# Engineering a nanobody against a gammaproteobacterial RNA-binding protein

Target RNA-binding protein: VIAFLADEFKVDSVNRIKPGIAEATRAVLRRVPDHVFVRSIDDPDVAVLVGLAREKGIVVTEMGGTLGQYRAVTIIKKVL

Starting nanobody, numbered sequentially along the chain: EVQLVESGGGLVQAGGSLRLFCAASGFTVSSYILAWLRQAPGKRREWVALIFPGGTTMYAKSVKDRFTISRDNAKNTVSLQMNSLKPEDTAIYFCAKMDLEDDNPRWSWGQGTQVTVSS

Modelled complex:
């Protein structure tokens, strides 16, 4: 999953790819991620993450089974 | 002190409507994520509607298009309009506020109000 996302979205470091609902939520609260991916937009466990991302204008994409075992993954911004 | 007091519950026939109210004190409703949760007999407490500080709303699939969460910043209240009620909506409904400690979200909720939907 991580390698797939790095290739598909041209992420320069796998350290910018943060799997897990809790990790994604912390990223949205602390930093503005480039992108949020969820397995299902209707999953009640990701509702807070999705709402927070939307409030901050962060793109949320439903990926289905492409996320494998993860219910949420985020790509964090480069440090400039 | 943070307090959340729910009201407006009652008995209603299937297909009917109810409006729940939540009076908040000790915080400003527009600054936090607010939710309505519910707990049916023998089931876990589940969220049904969320409202975020910027006004974004989210709904559980089972209540989407039937329930509407809103807030009144002047009165410091949150409301839940429930339409097209079904017996499956029977539960104790809780108004809840998200607390963020060390970036770990936690819910605080009131004592709840009973909603009973008869067939």
């Amino acid at each position: 999953v991580i390698a797939f996302l790095a290739d598909e979205f041209k992420v320069d470091s796998v350290n910018r790819i943060k799997p897990g609902i809790a990790e994604a939520t912390r990223a949205v609260l602390r930093r503005v991620p480039d992108h949020v991916f969820v397995r299902s937009i209707d999953d009640p466990d990701v509702a807070v993450l999705v709402g927070l991302a939307r409030e901050k204008g962060i793109v949320v994409t439903e990926m289905g089974g492409t996320l494998g075992q993860y219910r949420a993954v985020t790509i964090i911004k480069k440090v400039l | 002190e943070v307090q959340l007091v729910e009201s407006g519950g009652g008995l209603v026939q299937a297909g009917g409507s109810l409006r729940l109210f939540c009076a908040a004190s000790g915080f400003t409703v527009s600054s936090y994520i607010l939710a309505w949760l519910r707990q049916a007999p023998g089931k876990r407490r589940e969220w049904v509607a969320l409202i975020f500080p910027g006004g974004t709303t989210m709904y559980a699939k089972s209540v989407k298009d039937r329930f509407t969460i809103s807030r009144d910043n002047a009165k410091n209240t949150v409301s839940l309009q429930m339409n097209s009620l079904k017996p499956e909506d029977t539960a104790i409904y809780f108004c809840a506020k998200m607390d963020l400690e060390d970036d770990n979200p936690r819910w605080s909720w009131g004592q709840g109000t009973q909603v009973t939907v008869s067939s």

All structures and effects on binding described here were computed, not measured.

## The CDR2 face and the CDR3 tip

The first mutant was T56→F + D102→Y. In the binder's CDR2, T56 lay against target E55 and hydrogen-bonded to it through both backbone and side chain, while D102 in CDR3 grazed target R30. Under these substitutions, predicted affinity fell sharply. No reliable binding mode emerged, so neither change could be singled out.

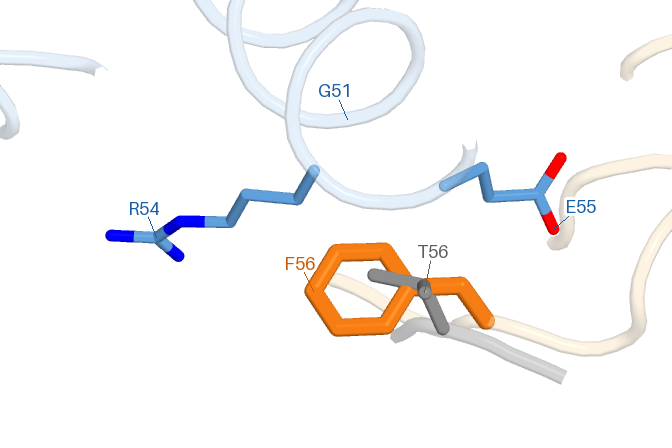
T56→F near target G51, R54 and E55, with the old side chain gray, the new one orange and target residues blue. Only one of the repeated predictions is pictured each time, with dashes for its possible hydrogen bonds; the text goes by what most predictions agree on, which may be fewer bonds.

L50→Y + M58→V replaced two residues that rested on target A47, with M58 also reaching target V50. This mutant was expected to bind about as well as the baseline, still the starting design, and was not kept. Y50 added target V48 while V58 lost target V50, so gains and losses may have cancelled.

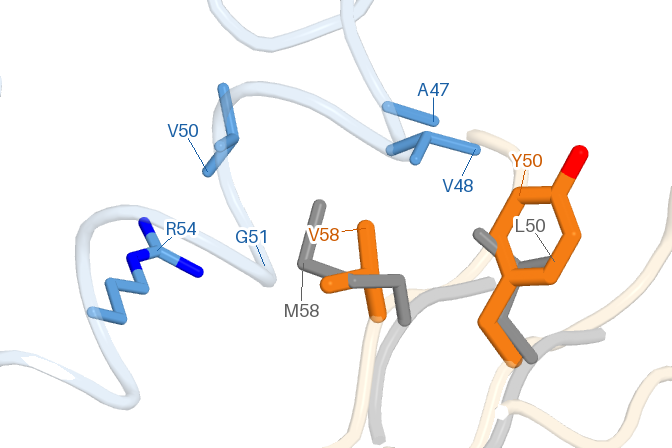
L50→Y + M58→V beside target A47, V48 and V50.

L100→I + D103→G altered CDR3, where L100 touched target L29, and D103 lay against target R26 and R30, forming a salt bridge with the latter. The predicted effect on binding was favorable, and the mutant became the baseline. I100 reached both T25 and L29 of the target. G103 made little contact, but binder D102 now engaged target R26 through a salt bridge and a backbone hydrogen bond. Glycine's flexibility may have let the loop present this neighboring acid.

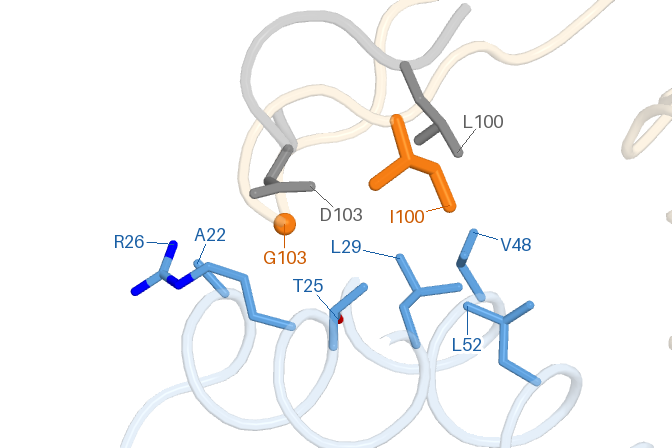
L100→I + D103→G near target T25, R26 and L29, with the old binder superimposed on the new pose.

In F52→W + N104→L, the original phenylalanine covered target V48, G51, L52 and E55, while N104 skimmed target A22. Modelled affinity moved downward. L104 settled against A22, but W52 lost target L52, and binder G54 and G55 lost their backbone hydrogen bonds to target E55. The larger ring may have displaced the CDR2 turn.

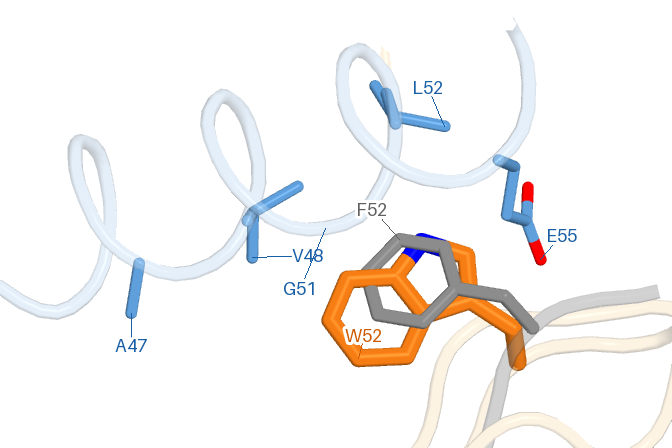
F52→W among target V48, G51, L52 and E55.

G55→S + D102→S changed a glycine whose backbone bonded to target E55 and the aspartate paired with target R26. The mutant was predicted to bind less avidly than the baseline. S55 preserved its backbone bond, whereas S102 gave up R26, making the lost charge pair the likelier cause.

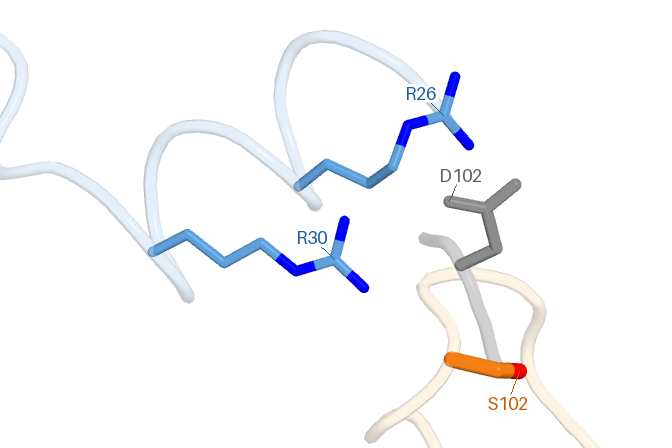
D102→S beside target R26 and R30.

M58→H + G103→S replaced the methionine lying on target A47 and V50 and the glycine that brushed target A22, T25 and R26. The computed effect was strongly unfavorable. The complex could not be modelled with confidence, leaving no contacts to explain the loss.

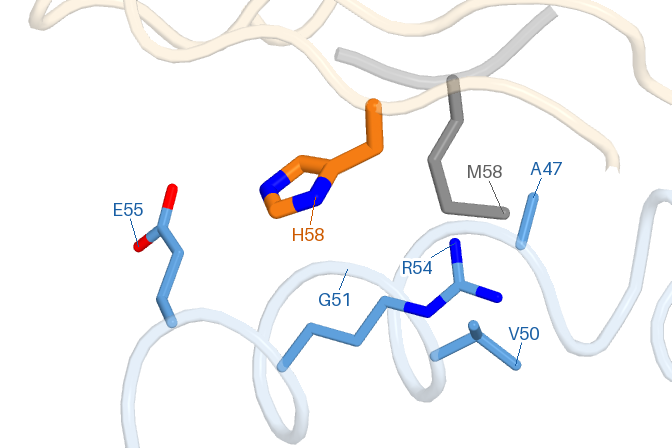
M58→H near target A47, V50 and R54.

M58→L + P105→L changed the same methionine, on target A47 and V50, and a proline with no stable target contact. Predicted affinity rose, and both leucines entered the baseline. L58 lay against target V50 and R54, L105 reached target D45 and V48, and binder W47 moved its hydrogen bond from the backbone of target P44 to that of I41. Added nonpolar packing plausibly helped, although neither leucine was tested alone.

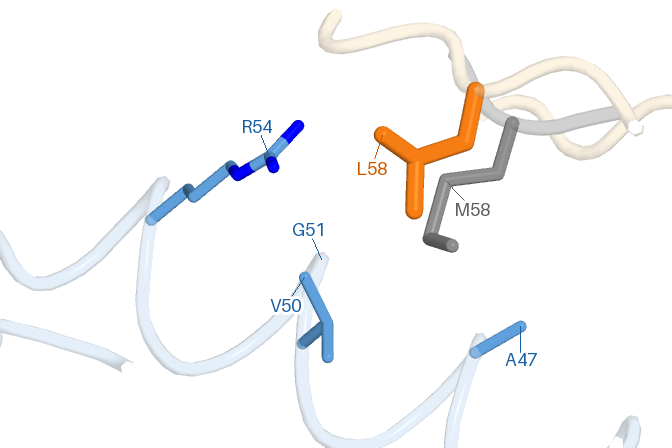
M58→L beside target A47, V50 and R54.

## Packing around target V48 and L52

L50→F + G103→R enlarged a leucine touching target A47 and V48 and the glycine near target A22, T25 and R26. The mutant was expected to bind far less avidly than the baseline. F50 kept both partners, but the binder shifted and its W47 lost target I41 and P44. Either bulk at position 50 or a positive charge near target R26 could have been responsible.

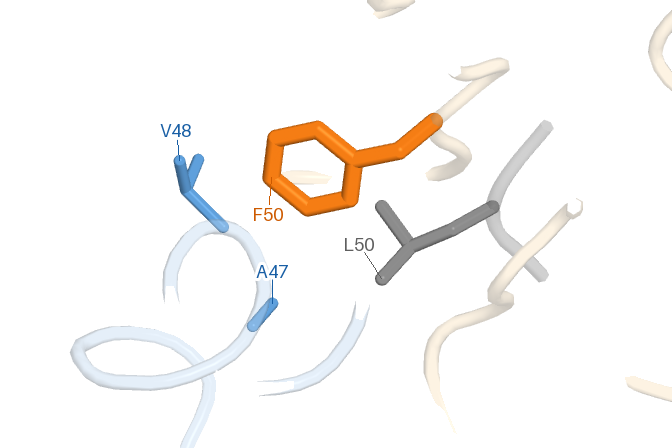
L50→F against target A47 and V48.

F52→M + N104→M exchanged the ring spanning target V48, G51, L52 and E55, and the asparagine at the edge of target A22. The predicted effect was essentially null, and the baseline stood. M52 retained all those partners except V48, and M104 remained peripheral, suggesting that a flexible hydrophobic chain could stand in for the ring.

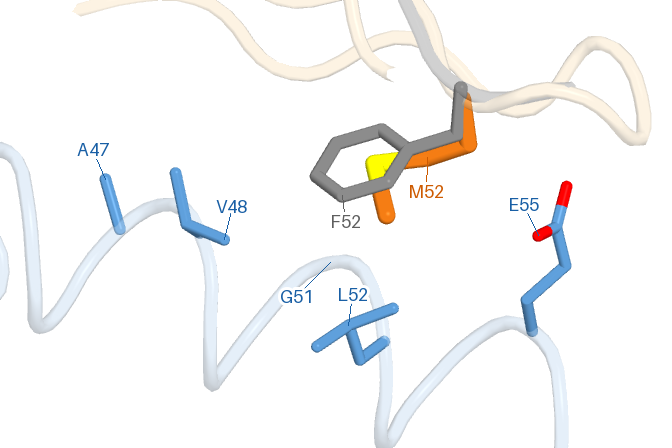
F52→M among target V48, G51, L52 and E55.

G54→N + G103→T removed two glycines, the first bonded through its backbone to target E55 and the second loosely adjoining target A22, T25 and R26. Computed affinity dropped steeply. The binder docked differently, with N54 making no lasting contact. One or both loops may have depended on backbone angles that glycine adopts easily.

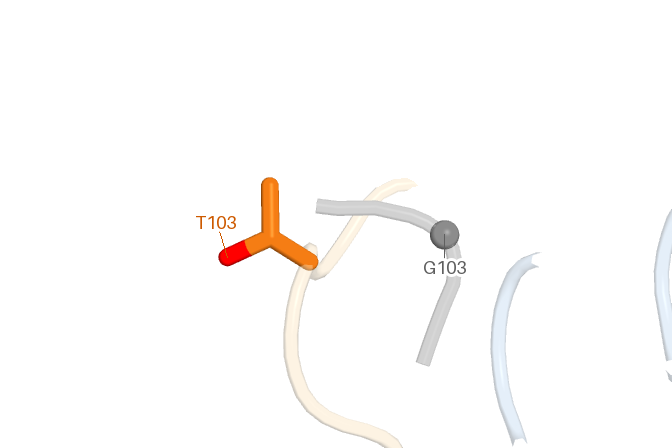
G103→T, with the old binder superimposed on the new pose.

F52→H + L105→N put polar groups in place of F52, which covered target V48, G51, L52 and E55, and L105, which met target D45 and V48. Much weaker binding was predicted. In a different binding mode, H52 had no stable partner and N105 lay on target A22. Removing hydrophobic cover from target V48 probably contributed.

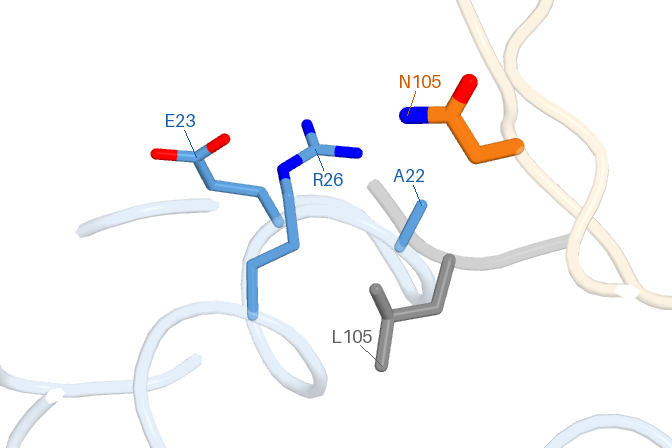
L105→N near target A22, E23 and R26, with the old binder superimposed on the new pose.

L58→E + L105→I replaced the leucines resting on target V50 and R54 and on target D45 and V48, respectively. The modelled effect was highly unfavorable. No dependable structure resulted, so a penalty for burying glutamate beside target V50 remained only a conjecture.

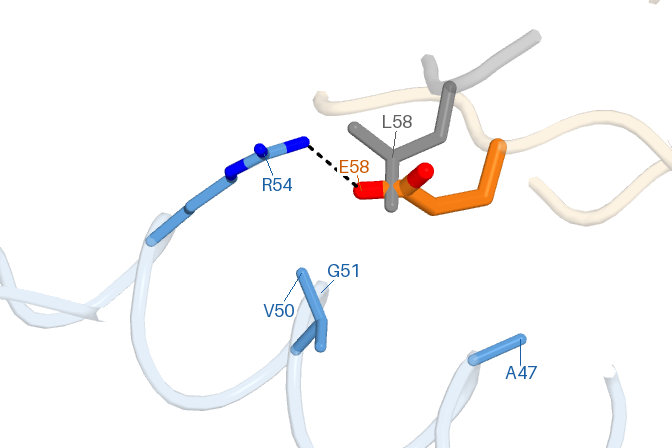
L58→E near target V50, G51 and R54.

L50→V + L58→V shortened the leucine on target A47 and V48 and the one on target V50 and R54. Predicted affinity declined. Binder V50 no longer held any steady contact, and V58 only skimmed the surface. The paired valines were apparently too short to reach the helix well.

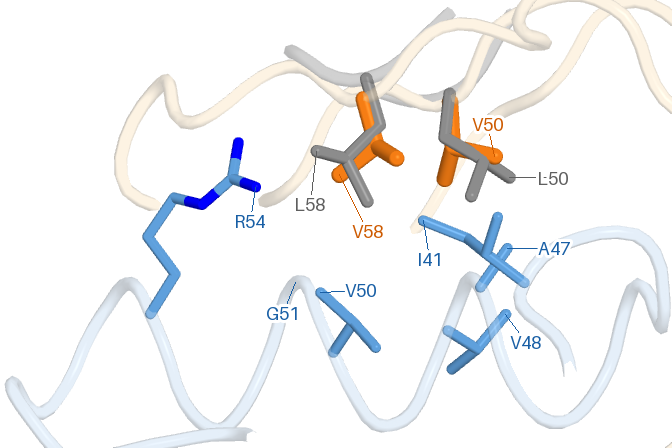
L50→V + L58→V facing target A47, V48, V50 and R54.

G103→Y + W107→L changed the glycine bordering target A22, T25 and R26, and a tryptophan that covered target P44 and V48 while hydrogen-bonding to D45. The mutant was expected to bind much less avidly than the baseline. The binder adopted another orientation, in which L107 contacted only target D45 and Y103 grazed target A22. Loss of the broad indole ring, a stiffer loop, or both could have been the cause.

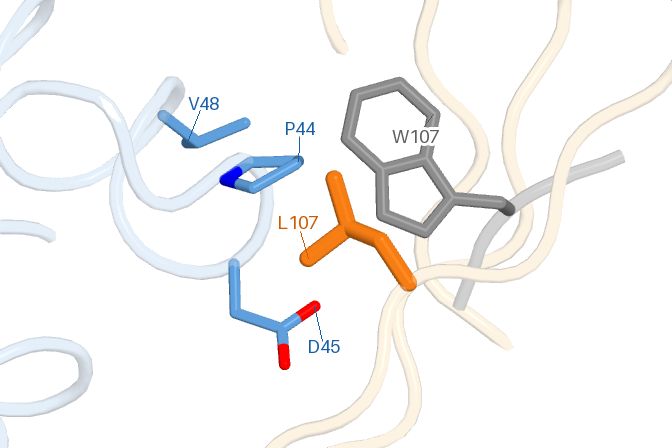
W107→L beside target P44, D45 and V48.

F52→R + G55→H replaced the ring over target V48, G51, L52 and E55 and a glycine lightly touching E55. The predicted effect was severely unfavorable. The binder sat differently, with R52 close to the like-charged target R30 and H55 lacking a steady partner. Arginine probably suited the largely nonpolar patch poorly.

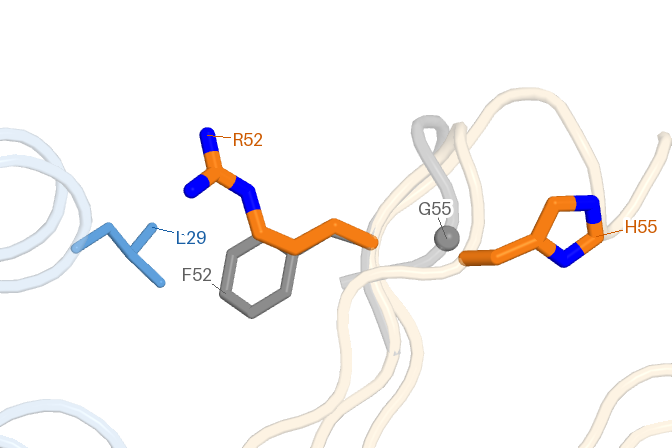
F52→R + G55→H with target L29, the old binder superimposed on the new pose.

I33→V + M98→V trimmed a CDR1 residue touching target L52 and a CDR3 residue touching target V48. Computed affinity moved upward, and this mutant became the baseline. Both valines made only marginal contact, so the contacts did not explain the gain. Smaller side chains may have eased crowding.

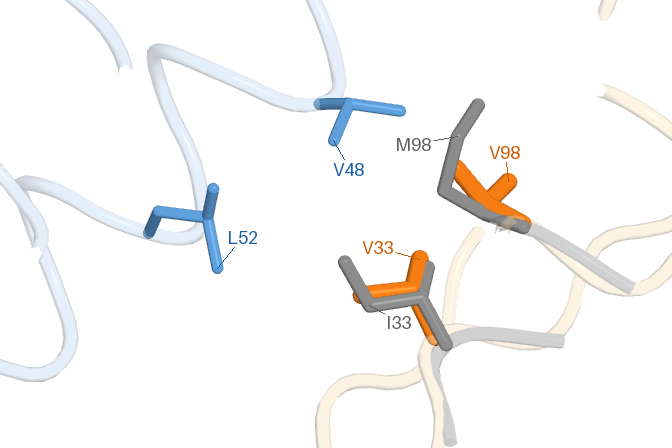
I33→V + M98→V near target V48 and L52.

## The target's acidic residues D45 and E55

L105→K + W107→Y altered two residues that both contacted target D45 and V48, with W107 also covering target P44. The mutant was predicted to bind far less avidly than the baseline. K105 formed a salt bridge with target D45, but Y107 merely brushed target V48, and binder W47 lost target I41. The new charge pair apparently could not replace the tryptophan's packing and hydrogen bond.

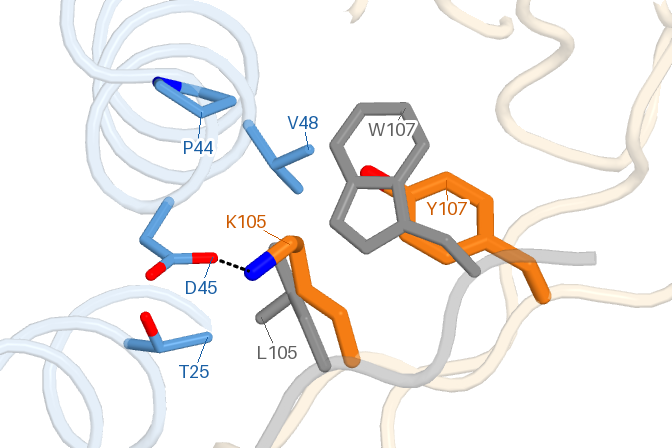
L105→K + W107→Y beside target P44, D45 and V48.

G54→K + T56→S changed two residues whose backbones bonded to target E55, against which T56 also rested. The predicted effect was about null, and the substitutions were not kept. Both new side chains touched E55, and S56 hydrogen-bonded to it, perhaps offsetting the backbone bonds lost at binder positions 54 to 56.

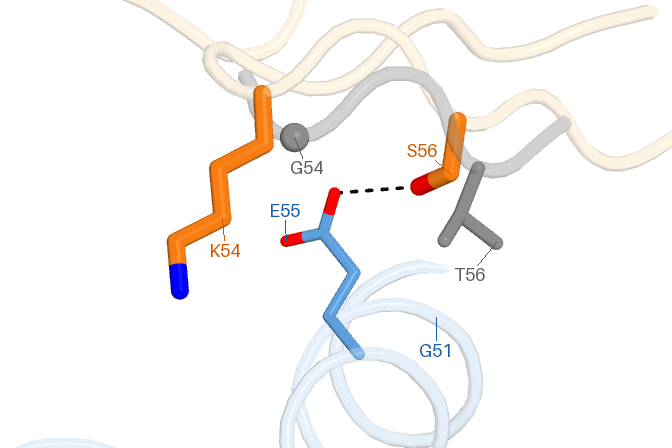
G54→K + T56→S near target G51 and E55.

## The whole interface

The best design carried I33→V + M58→L + M98→V + L100→I + D103→G + P105→L. Its interface was modelled with confidence, and it was predicted to bind far better than the starting nanobody.

Final sequence: EVQLVESGGGLVQAGGSLRLFCAASGFTVSSYVLAWLRQAPGKRREWVALIFPGGTTLYAKSVKDRFTISRDNAKNTVSLQMNSLKPEDTAIYFCAKVDIEDGNLRWSWGQGTQVTVSS

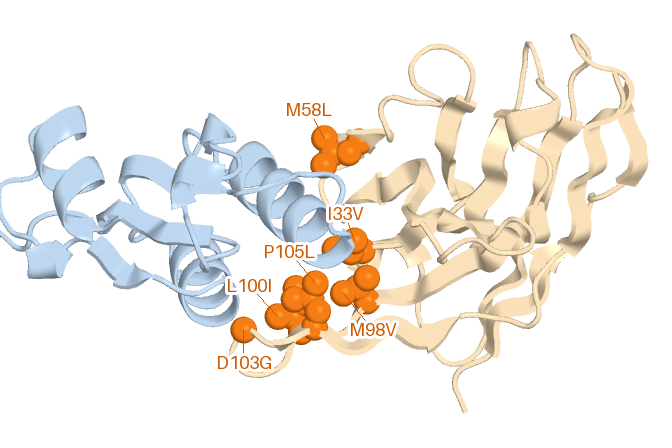
The final complex, with the target pale blue, the binder pale orange and side chains that differ from the start as orange spheres.

The predictions favored hydrophobic cover along the target helix from P44 to E55. The binder supplied it through leucines at 50, 58 and 105, phenylalanine at 52 (methionine appeared tolerable), and tryptophans at 47 and 107, which also hydrogen-bonded to the target backbone and to target D45, respectively. Polar contacts flanked this core: the binder's 54–56 turn bonded to target E55, and its D102 paired with target R26. Isoleucine at 100 with glycine at 103 was favored as a pair, as were valines at 33 and 98.

The predictions disfavored mutants with polar, charged or oversized residues at binder position 52, histidine or glutamate at 58, or valines at both 50 and 58, and those that gave up D102, G103 or W107. Because substitutions always came in pairs, each of these single-position preferences remained an inference.